# Nanobody variants against a RelE/ParE family toxin

The target is a type II toxin-antitoxin system RelE/ParE family toxin from Streptomycetaceae.

Target sequence: MTAEWYILLEEDTRETRRAEGVELRLHRWTLVATQHIDGDEAQAAAAAEKLALRHAPAVLARHARPGDTPARHAFLTQDGGWVVLVKQRHRECHIRVTTARLIHTQEEKEAPPKSFKEKLRSALEDPQPPEPASRPWKPGGET

Starting nanobody, numbered sequentially along the chain: EVQLVESGGGVVQPGGSLRLSCVASRIILSISWMAWYRQTPGNQRDWLATIYNNGRTEYADSVKGRFTVSRDNAKNTVYLQMNSLRPEDTALYYCRDEVFGYWGQGTLVTVSS

Backbone model:
Amino acid sequence: MTAEWYILLEEDTRETRRAEGVELRLHRWTLVATQHIDGDEAQAAAAAEKLALRHAPAVLARHARPGDTPARHAFLTQDGGWVVLVKQRHRECHIRVTTARLIHTQEEKEAPPKSFKEKLRSALEDPQPPEPASRPWKPGGET
Amino acid sequence: EVQLVESGGGVVQPGGSLRLSCVASRIILSISWMAWYRQTPGNQRDWLATIYNNGRTEYADSVKGRFTVSRDNAKNTVYLQMNSLRPEDTALYYCRDEVFGYWGQGTLVTVSS
């Protein structure tokens, strides 16, 4: 079994916006990590469980003090994914951890700059159809 | 390829210090927790220290107070600072990613006169 297994880690990254003097608190799920697993589905599932039981989300870590122990409820869903609620110091973060197979990748390409003749010709023609979806982009902050 | 590469091993006199490094490639260190182990010939690998993604650390009693684990997420690197080294610390030292199950190849530390 040489499937390309990944762990997908999502966090509820909260966003605050002000509109007309009212503070709005928005929930925004962000894919904070995609981690490749050299191994099979069982190894991916084991890693997902470890993250669900112990991963400390960045939004809570910014306010942690030495000795803090956050509250945690980790739920294994019927589909085999994890939903985790973490609370500390009046802050709450939801986490999702899932295993997935990478099925398709496409690298980003930028079209070359058009020459004058090409710019003129394309102004007279219909646009090209879009290319198929690209491969997953890694979250920022990875090396 | 996922890789963990240890470095910093060498020969040192008793009472000396060494700093080991473990550089991770294609592992997101900020979401993982990392551990150091050591092994002498004919024995199982002994756990020494763990650093979690929130910065919390744990140590085996045999090294507590002498060894310090730390990390630098910007460099994707974990360190083991070893002080007050003794001849019984002579071993092959490994780092391990405890979430994803990867091992490095090890770096040799020899403590002798």

All structures and effects described here are a model's predictions, not measurements, and real binding may differ.

## I28V/W33F

The starting nanobody is the first template. Its I28 in CDR1 rests against target A33, Q35 and E142, while W33 lies against target K50 and R54. What follows from shrinking both?

Prediction: The variant is expected to be a weaker binder. V28 keeps a backbone hydrogen bond to Q35 but packs only against A33, F33 reaches only R54, and binder V99 loses target A47. Reduced packing may explain the decline.

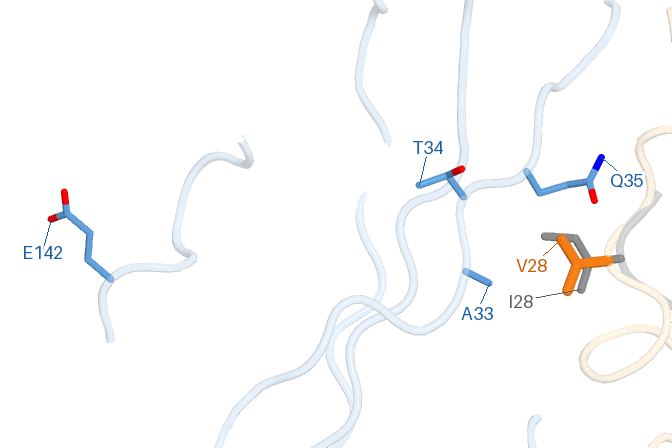
I28V near target A33, T34, Q35 and E142, with the old side chain gray, the new one orange and target residues blue. In every panel, a dashed line is a polar contact in that particular model; the text counts only contacts that most of the models share.

## R26L/I31H

In CDR1, the backbone of R26 hydrogen-bonds to target Q35, and I31 sits against target L9, A33 and H55. How do leucine and histidine fare here?

Prediction: Predicted affinity decreases sharply, and the model cannot place the nanobody reliably. Polar histidine may suit this largely hydrophobic patch poorly, though R26L could also contribute.

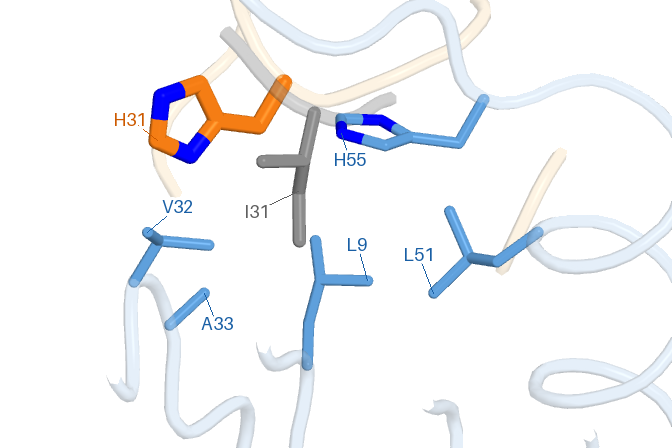
I31H, overlaid on the template's pose, near target L9, A33, L51 and H55.

## I27T/N54V/Y102K

I27 in CDR1 grazes target Q35, and N54 in CDR2 touches target A56. Y102 in CDR3 lies against target D38 and hydrogen-bonds to its backbone. What happens when all three change?

Prediction: The variant is far less likely to bind, by the model, and its placement is uncertain. Lysine could in principle pair with D38, but may be a poor substitute for tyrosine's ring and hydroxyl. No single mutation can be blamed.

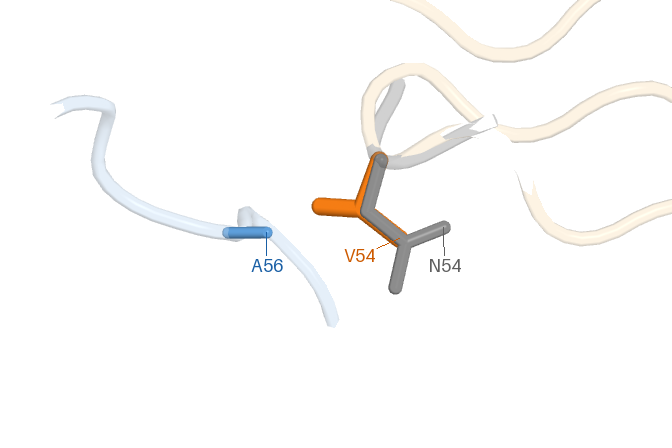
N54V, overlaid on the template's pose, near target A56.

## I28P/W33Y/F100L

Binder I28 packs and hydrogen-bonds at target Q35, and W33 covers target K50 and R54. F100 in CDR3 contacts target Q35, I37 and A47. What is the effect of these replacements?

Prediction: Together they are expected to hurt. Y33 retains both contacts and L100 keeps only Q35. P28 hardly reaches Q35, and the backbone bonds from binder positions 26 and 28 both disappear. Proline lacks an amide hydrogen and restricts the backbone, so it plausibly disrupts pairing with this target strand.

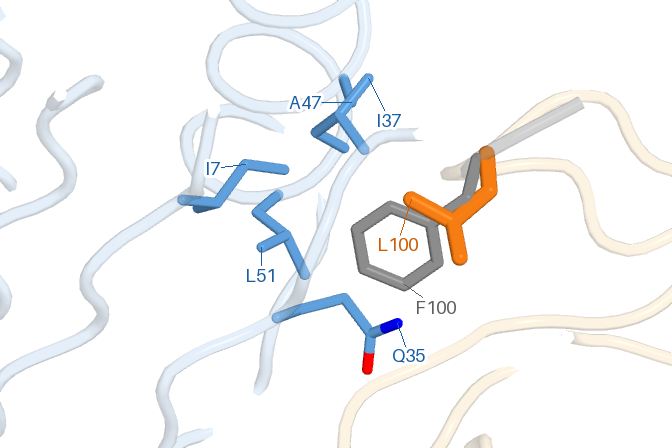
F100L near target I7, Q35, I37, A47 and L51.

## Y52E/V99Q/Y102Q

Y52 in CDR2 packs against and hydrogen-bonds to target R54. In CDR3, V99 touches target A47 and L51, and Y102 binds target D38. How does a more polar trio compare?

Prediction: It is greatly inferior by the score, with no dependable binding mode. Glutamate might complement R54, but glutamine at 99 probably matches the hydrophobic face of the target helix poorly, and two aromatic rings are lost as well.

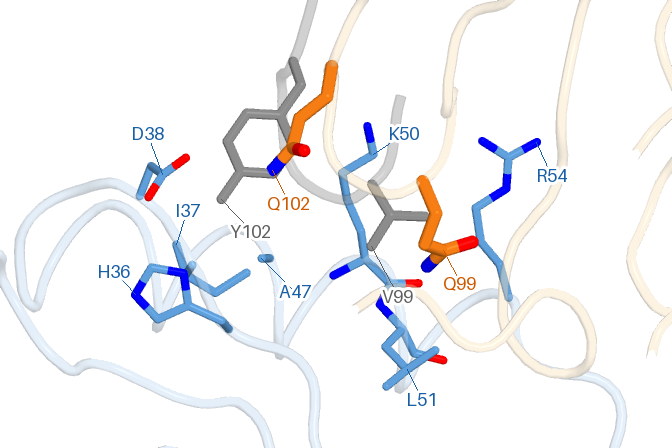
V99Q and Y102Q near target D38, A47, L51 and R54.

## V99S/Y102F

Binder V99 offers methyl groups to target A47 and L51, while Y102 hydrogen-bonds to the backbone of target D38. What if position 99 gains a hydroxyl and 102 loses one?

Prediction: A much weaker binder is expected, and the model settles on no clear arrangement. Serine offers little hydrophobic surface and phenylalanine's side chain cannot donate a hydrogen bond. Either loss could matter.

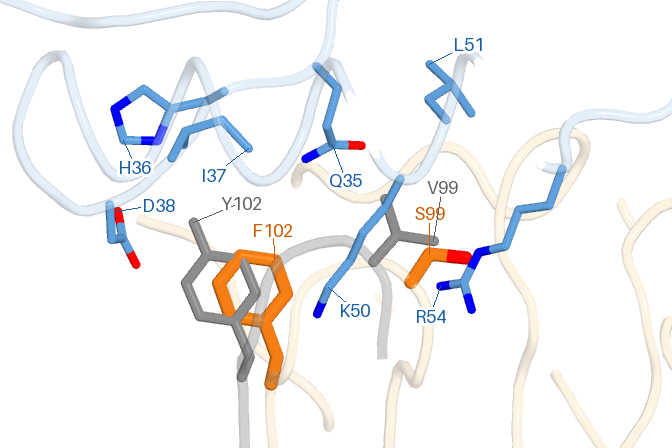
V99S and Y102F near target D38, K50, L51 and R54.

## R26T/Y52N

Binder R26 holds target Q35 through its backbone, whereas Y52 both packs against and hydrogen-bonds to target R54. What do smaller polar residues do?

Prediction: Predicted affinity is about unchanged, and the template stays. T26 preserves the backbone bond, but N52 has no lasting contact. Binder N54 gains target A61, while W33 and E98 lose target K50 and V99 loses A47. These contacts therefore seem dispensable here, or are offset in ways that are not evident.

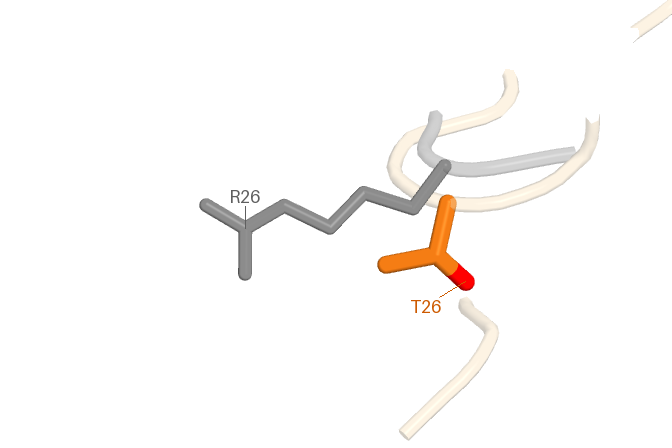
R26T, with no target residue near enough to be drawn.

## I27T/N54F/F100V

Binder I27 only brushes target Q35, N54 meets target A56, and F100 spans target Q35, I37 and A47. How does this redistribution of bulk turn out?

Prediction: By the model, binding is less likely, and the complex is poorly defined. Valine may be too short at 100, or phenylalanine too large at 54. I27T has now appeared in two weaker variants, hinting that I27 supports the shape of CDR1.

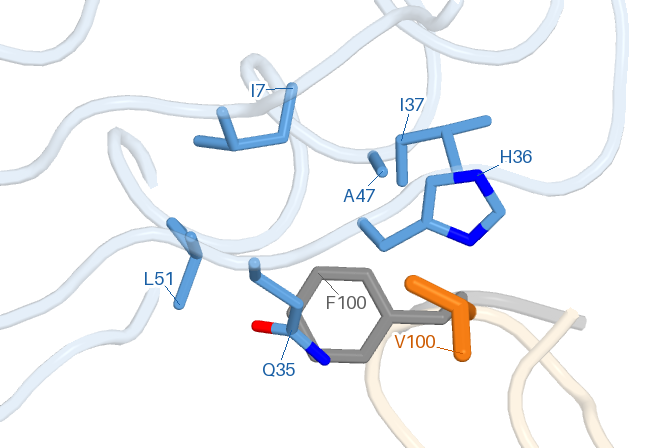
F100V near target I7, Q35, I37, A47 and L51.

## N54V/V99I

Binder N54 lies against target A56, and V99 against target A47 and L51. What comes of making both more hydrophobic?

Prediction: Predicted affinity increases, and this variant becomes the template. V54 meets target A58 and A61, while I99 lies against target L51 and R54. Binder R26 gains target Y6 and H36, and F100 gains I7, although W33 and E98 lose K50 and N53 loses its bond to H55.

Both branched side chains plausibly fit the nonpolar parts of the target helices better. The result also suggests that N54V alone does not explain the earlier triple variant's decline.

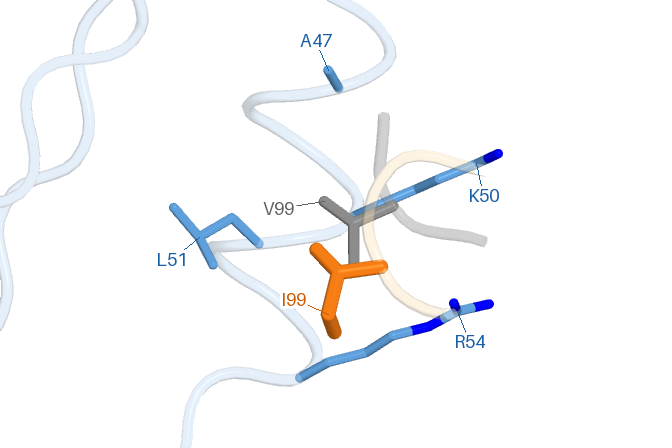
V99I near target A47, K50, L51 and R54.

## R26T/I99V/Y102T

Binder R26 now forms a salt bridge with target E4 and contacts Y6, Q35 and H36. I99 meets target L51 and R54, and Y102 bonds to target D38. What happens when all three are shortened?

Prediction: The combination is expected to hurt badly. T26 keeps only the Q35 backbone bond, V99 returns to A47 and L51, and E98 regains target K50. T102 makes no stable contact, and binder framework residue V2 also lets go of D38. Since T26 and V99 were tolerated earlier, losing the hold on D38 is a likely contributor.

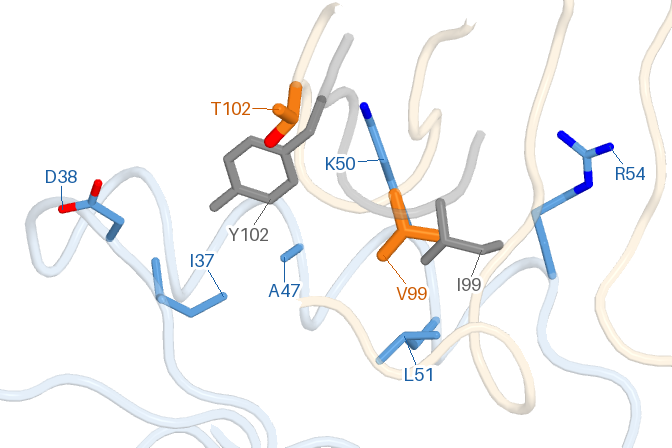
I99V and Y102T near target D38, A47, L51 and R54.

## I27V/I28L/I31T

In CDR1, I27 skims target Q35, I28 lies along target A33, T34 and Q35, and I31 touches target L9, A33 and H55. How does replacing all three isoleucines affect the design?

Prediction: The variant is far inferior by the score and cannot be positioned with confidence. Threonine may cover the patch at 31 poorly, and even the conservative changes at 27 and 28 could reshape the loop.

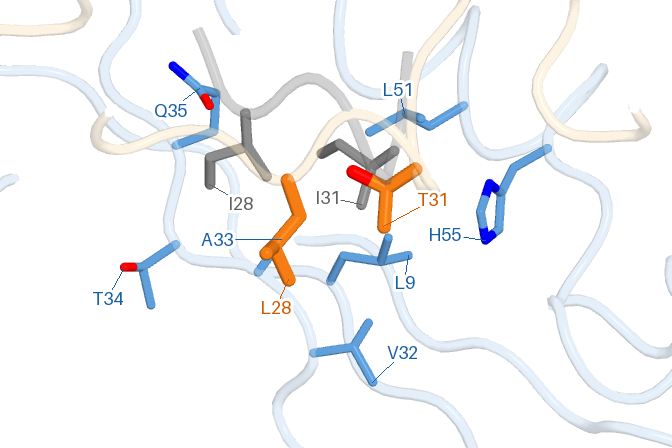
I31T and I28L near target L9, A33, T34, Q35 and H55.

## I28V/S30R/G101D

Binder I28 packs along target A33 to Q35. Neither S30 in CDR1 nor G101 in CDR3 makes a persistent target contact. What results from trimming the first and charging the other two?

Prediction: A stronger binder is expected, and it becomes the template. R30 hydrogen-bonds to the backbone of target V32, and D101 forms a salt bridge with target K50. V28 keeps only its backbone bond to Q35. Binder N53 regains H55, F100 loses I7, and R96 sits near the like-charged K50.

The new polar contacts probably outweigh the lost packing, especially as I28V also appeared in a weaker variant. Their separate contributions are unknown.

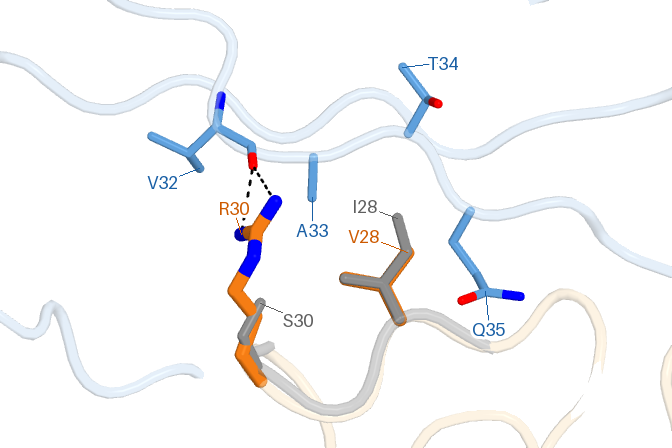
I28V and S30R near target V32, A33, T34 and Q35.

## I27L/I99L

Binder I27 has only a marginal contact with target Q35, while I99 rests on target L51 and R54. What does exchanging each for its isomer do?

Prediction: Predicted affinity decreases steeply, leaving no reliable model of the complex. Leucine is similarly hydrophobic but branches farther from the backbone, so shape probably matters at one or both positions.

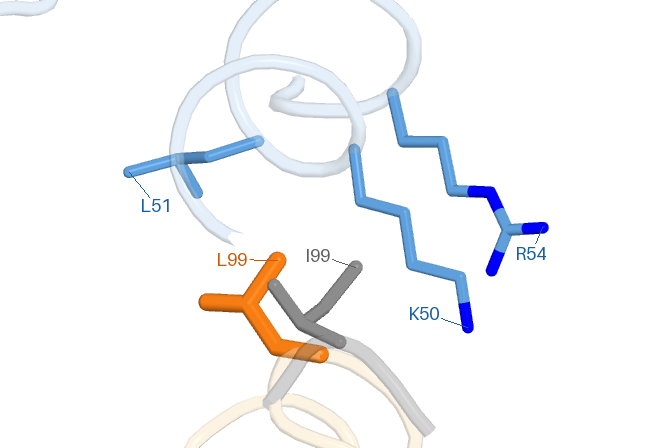
I99L, overlaid on the template's pose, near target K50, L51 and R54.

## S32M/T50E/F100L

S32 in CDR1 and T50 in CDR2 have no regular target partners. Binder F100 touches target Q35, I37, A47 and L51. How does this set compare with the template?

Prediction: It is expected to help, and all three mutations are carried forward. M32 and L100 both pack against target Q35, while E50 remains out of contact. Binder I99 gains target K50, and R26 loses its bond to Y6.

Methionine may fill space beside the smaller leucine, which could explain why F100L fares better here than in its earlier combination. The contacts reveal no role for E50.

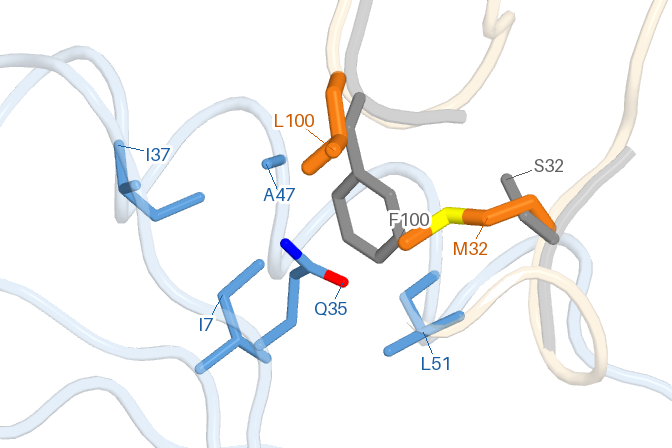
F100L and S32M near target Q35, I37, A47 and L51.

## I31F/N53W/D101E

Binder I31 contacts target L9, A33, L51 and H55. N53 in CDR2 hydrogen-bonds to target H55 and the A56 backbone, and D101 pairs with target K50. What follows from enlarging all three?

Prediction: The model finds this variant much less likely to bind and gives it no trustworthy position. The aromatic rings may crowd the interface, and tryptophan is unlikely to reproduce asparagine's hydrogen bonds.

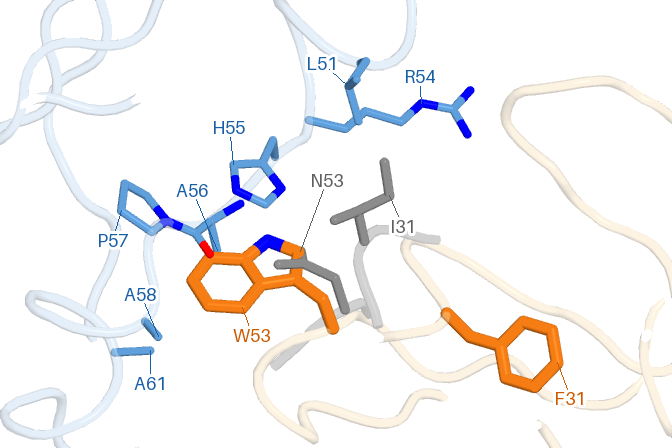
N53W and I31F, overlaid on the template's pose, near target L51, R54, H55 and A56.

## I31L/D101E/Y102R

Binder I31 sits among target L9, A33, L51 and H55. D101 bridges to target K50, and Y102 bonds to the backbone of target D38. How do leucine, glutamate and arginine perform?

Prediction: The variant is inferior by the score. E101 preserves the salt bridge, R102 forms one with D38, and binder R96 is no longer close to K50. However, L31 reaches only A33. Favorable charge pairing apparently does not make up for the lost packing and tyrosine's hydrogen bond.

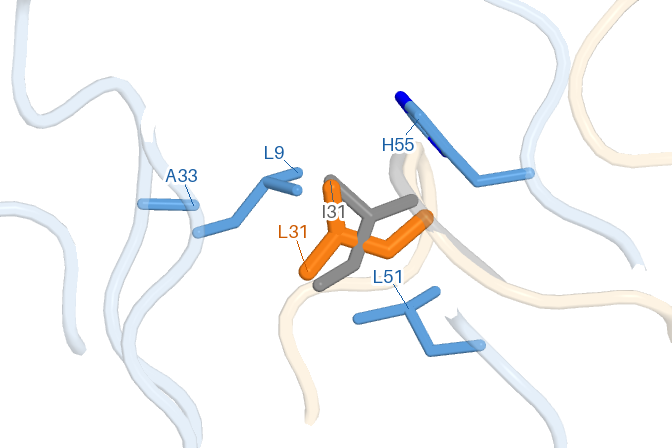
I31L near target L9, A33, L51 and H55.

## I99R/Y102A

Binder I99 lies against target K50, L51 and R54, and Y102 holds the backbone of target D38. What is the effect of arginine and alanine?

Prediction: A far weaker binder is expected, with its orientation unresolved. R99 would bring positive charge beside K50 and R54, and alanine cannot replace tyrosine's side-chain bond. Both changes plausibly contribute.

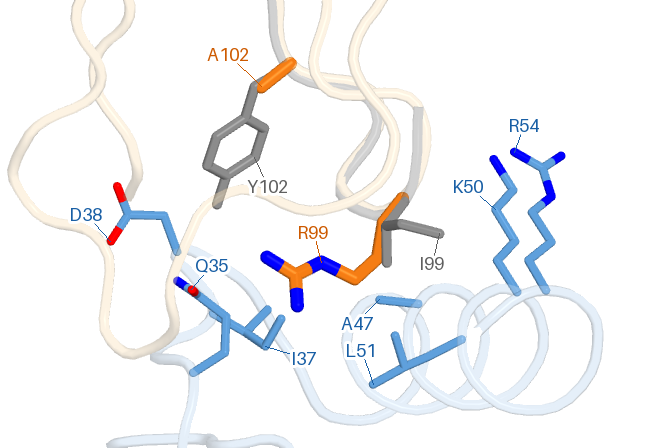
I99R and Y102A, overlaid on the template's pose, near target D38, K50, L51 and R54.

## R26Y/E50D/R56N

Binder R26 bonds to target Q35 and packs against H36. In CDR2, E50 has no target partner and R56 just grazes target D68. What happens when these three change?

Prediction: Predicted affinity decreases greatly as the nanobody shifts position. Y26 scarcely touches Q35, and D50 and N56 make no steady contacts. Binder E98 gains a backbone bond to target K50, but V28 loses its bond to Q35 and V2 leaves D38. Tyrosine may disturb CDR1's pairing with the strand, though the CDR2 mutations cannot be excluded.

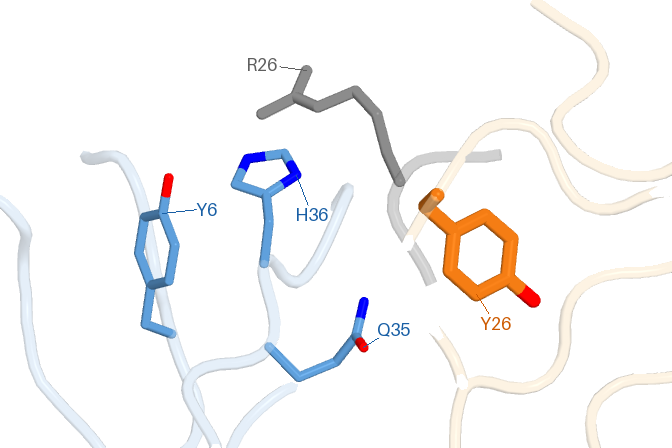
R26Y near target Y6, Q35 and H36.

## What this target wants from a binder

The best design carries I28V/S30R/S32M/T50E/N54V/V99I/F100L/G101D. It is expected to be a much stronger binder than the starting nanobody, and its interface is modelled with confidence.

Final sequence: EVQLVESGGGVVQPGGSLRLSCVASRIVLRIMWMAWYRQTPGNQRDWLAEIYNVGRTEYADSVKGRFTVSRDNAKNTVYLQMNSLRPEDTALYYCRDEILDYWGQGTLVTVSS

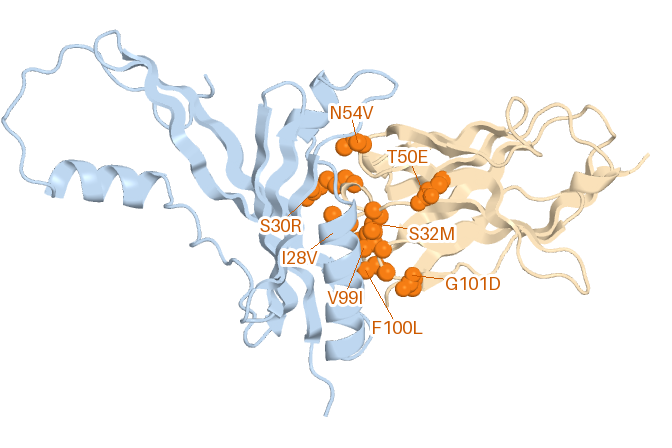
The final complex, with the target pale blue, the binder pale orange and the mutated side chains as orange spheres.

Along the target strand, the predictions favor backbone hydrogen bonds from binder positions 26 and 28 to Q35. Binder M32 and L100 pack against that same residue, R30 bonds to target V32, and I31 covers target L9, A33, L51 and H55.

On the neighboring helix, they favor a hydrophobic, beta-branched residue at binder position 99, preferably isoleucine, with an acid at 101 to pair with target K50 and W33 against target R54. Binder N53 supplies hydrogen bonds to target H55 and A56, and V54 adds compact packing. Binder Y102 and V2 hold target D38.

The predictions argue against proline at binder position 28, polar residues or leucine at 99, and replacing I27, I31 or Y102. Because mutations always come in combinations here, these preferences are inferences from recurring patterns and the modelled contacts.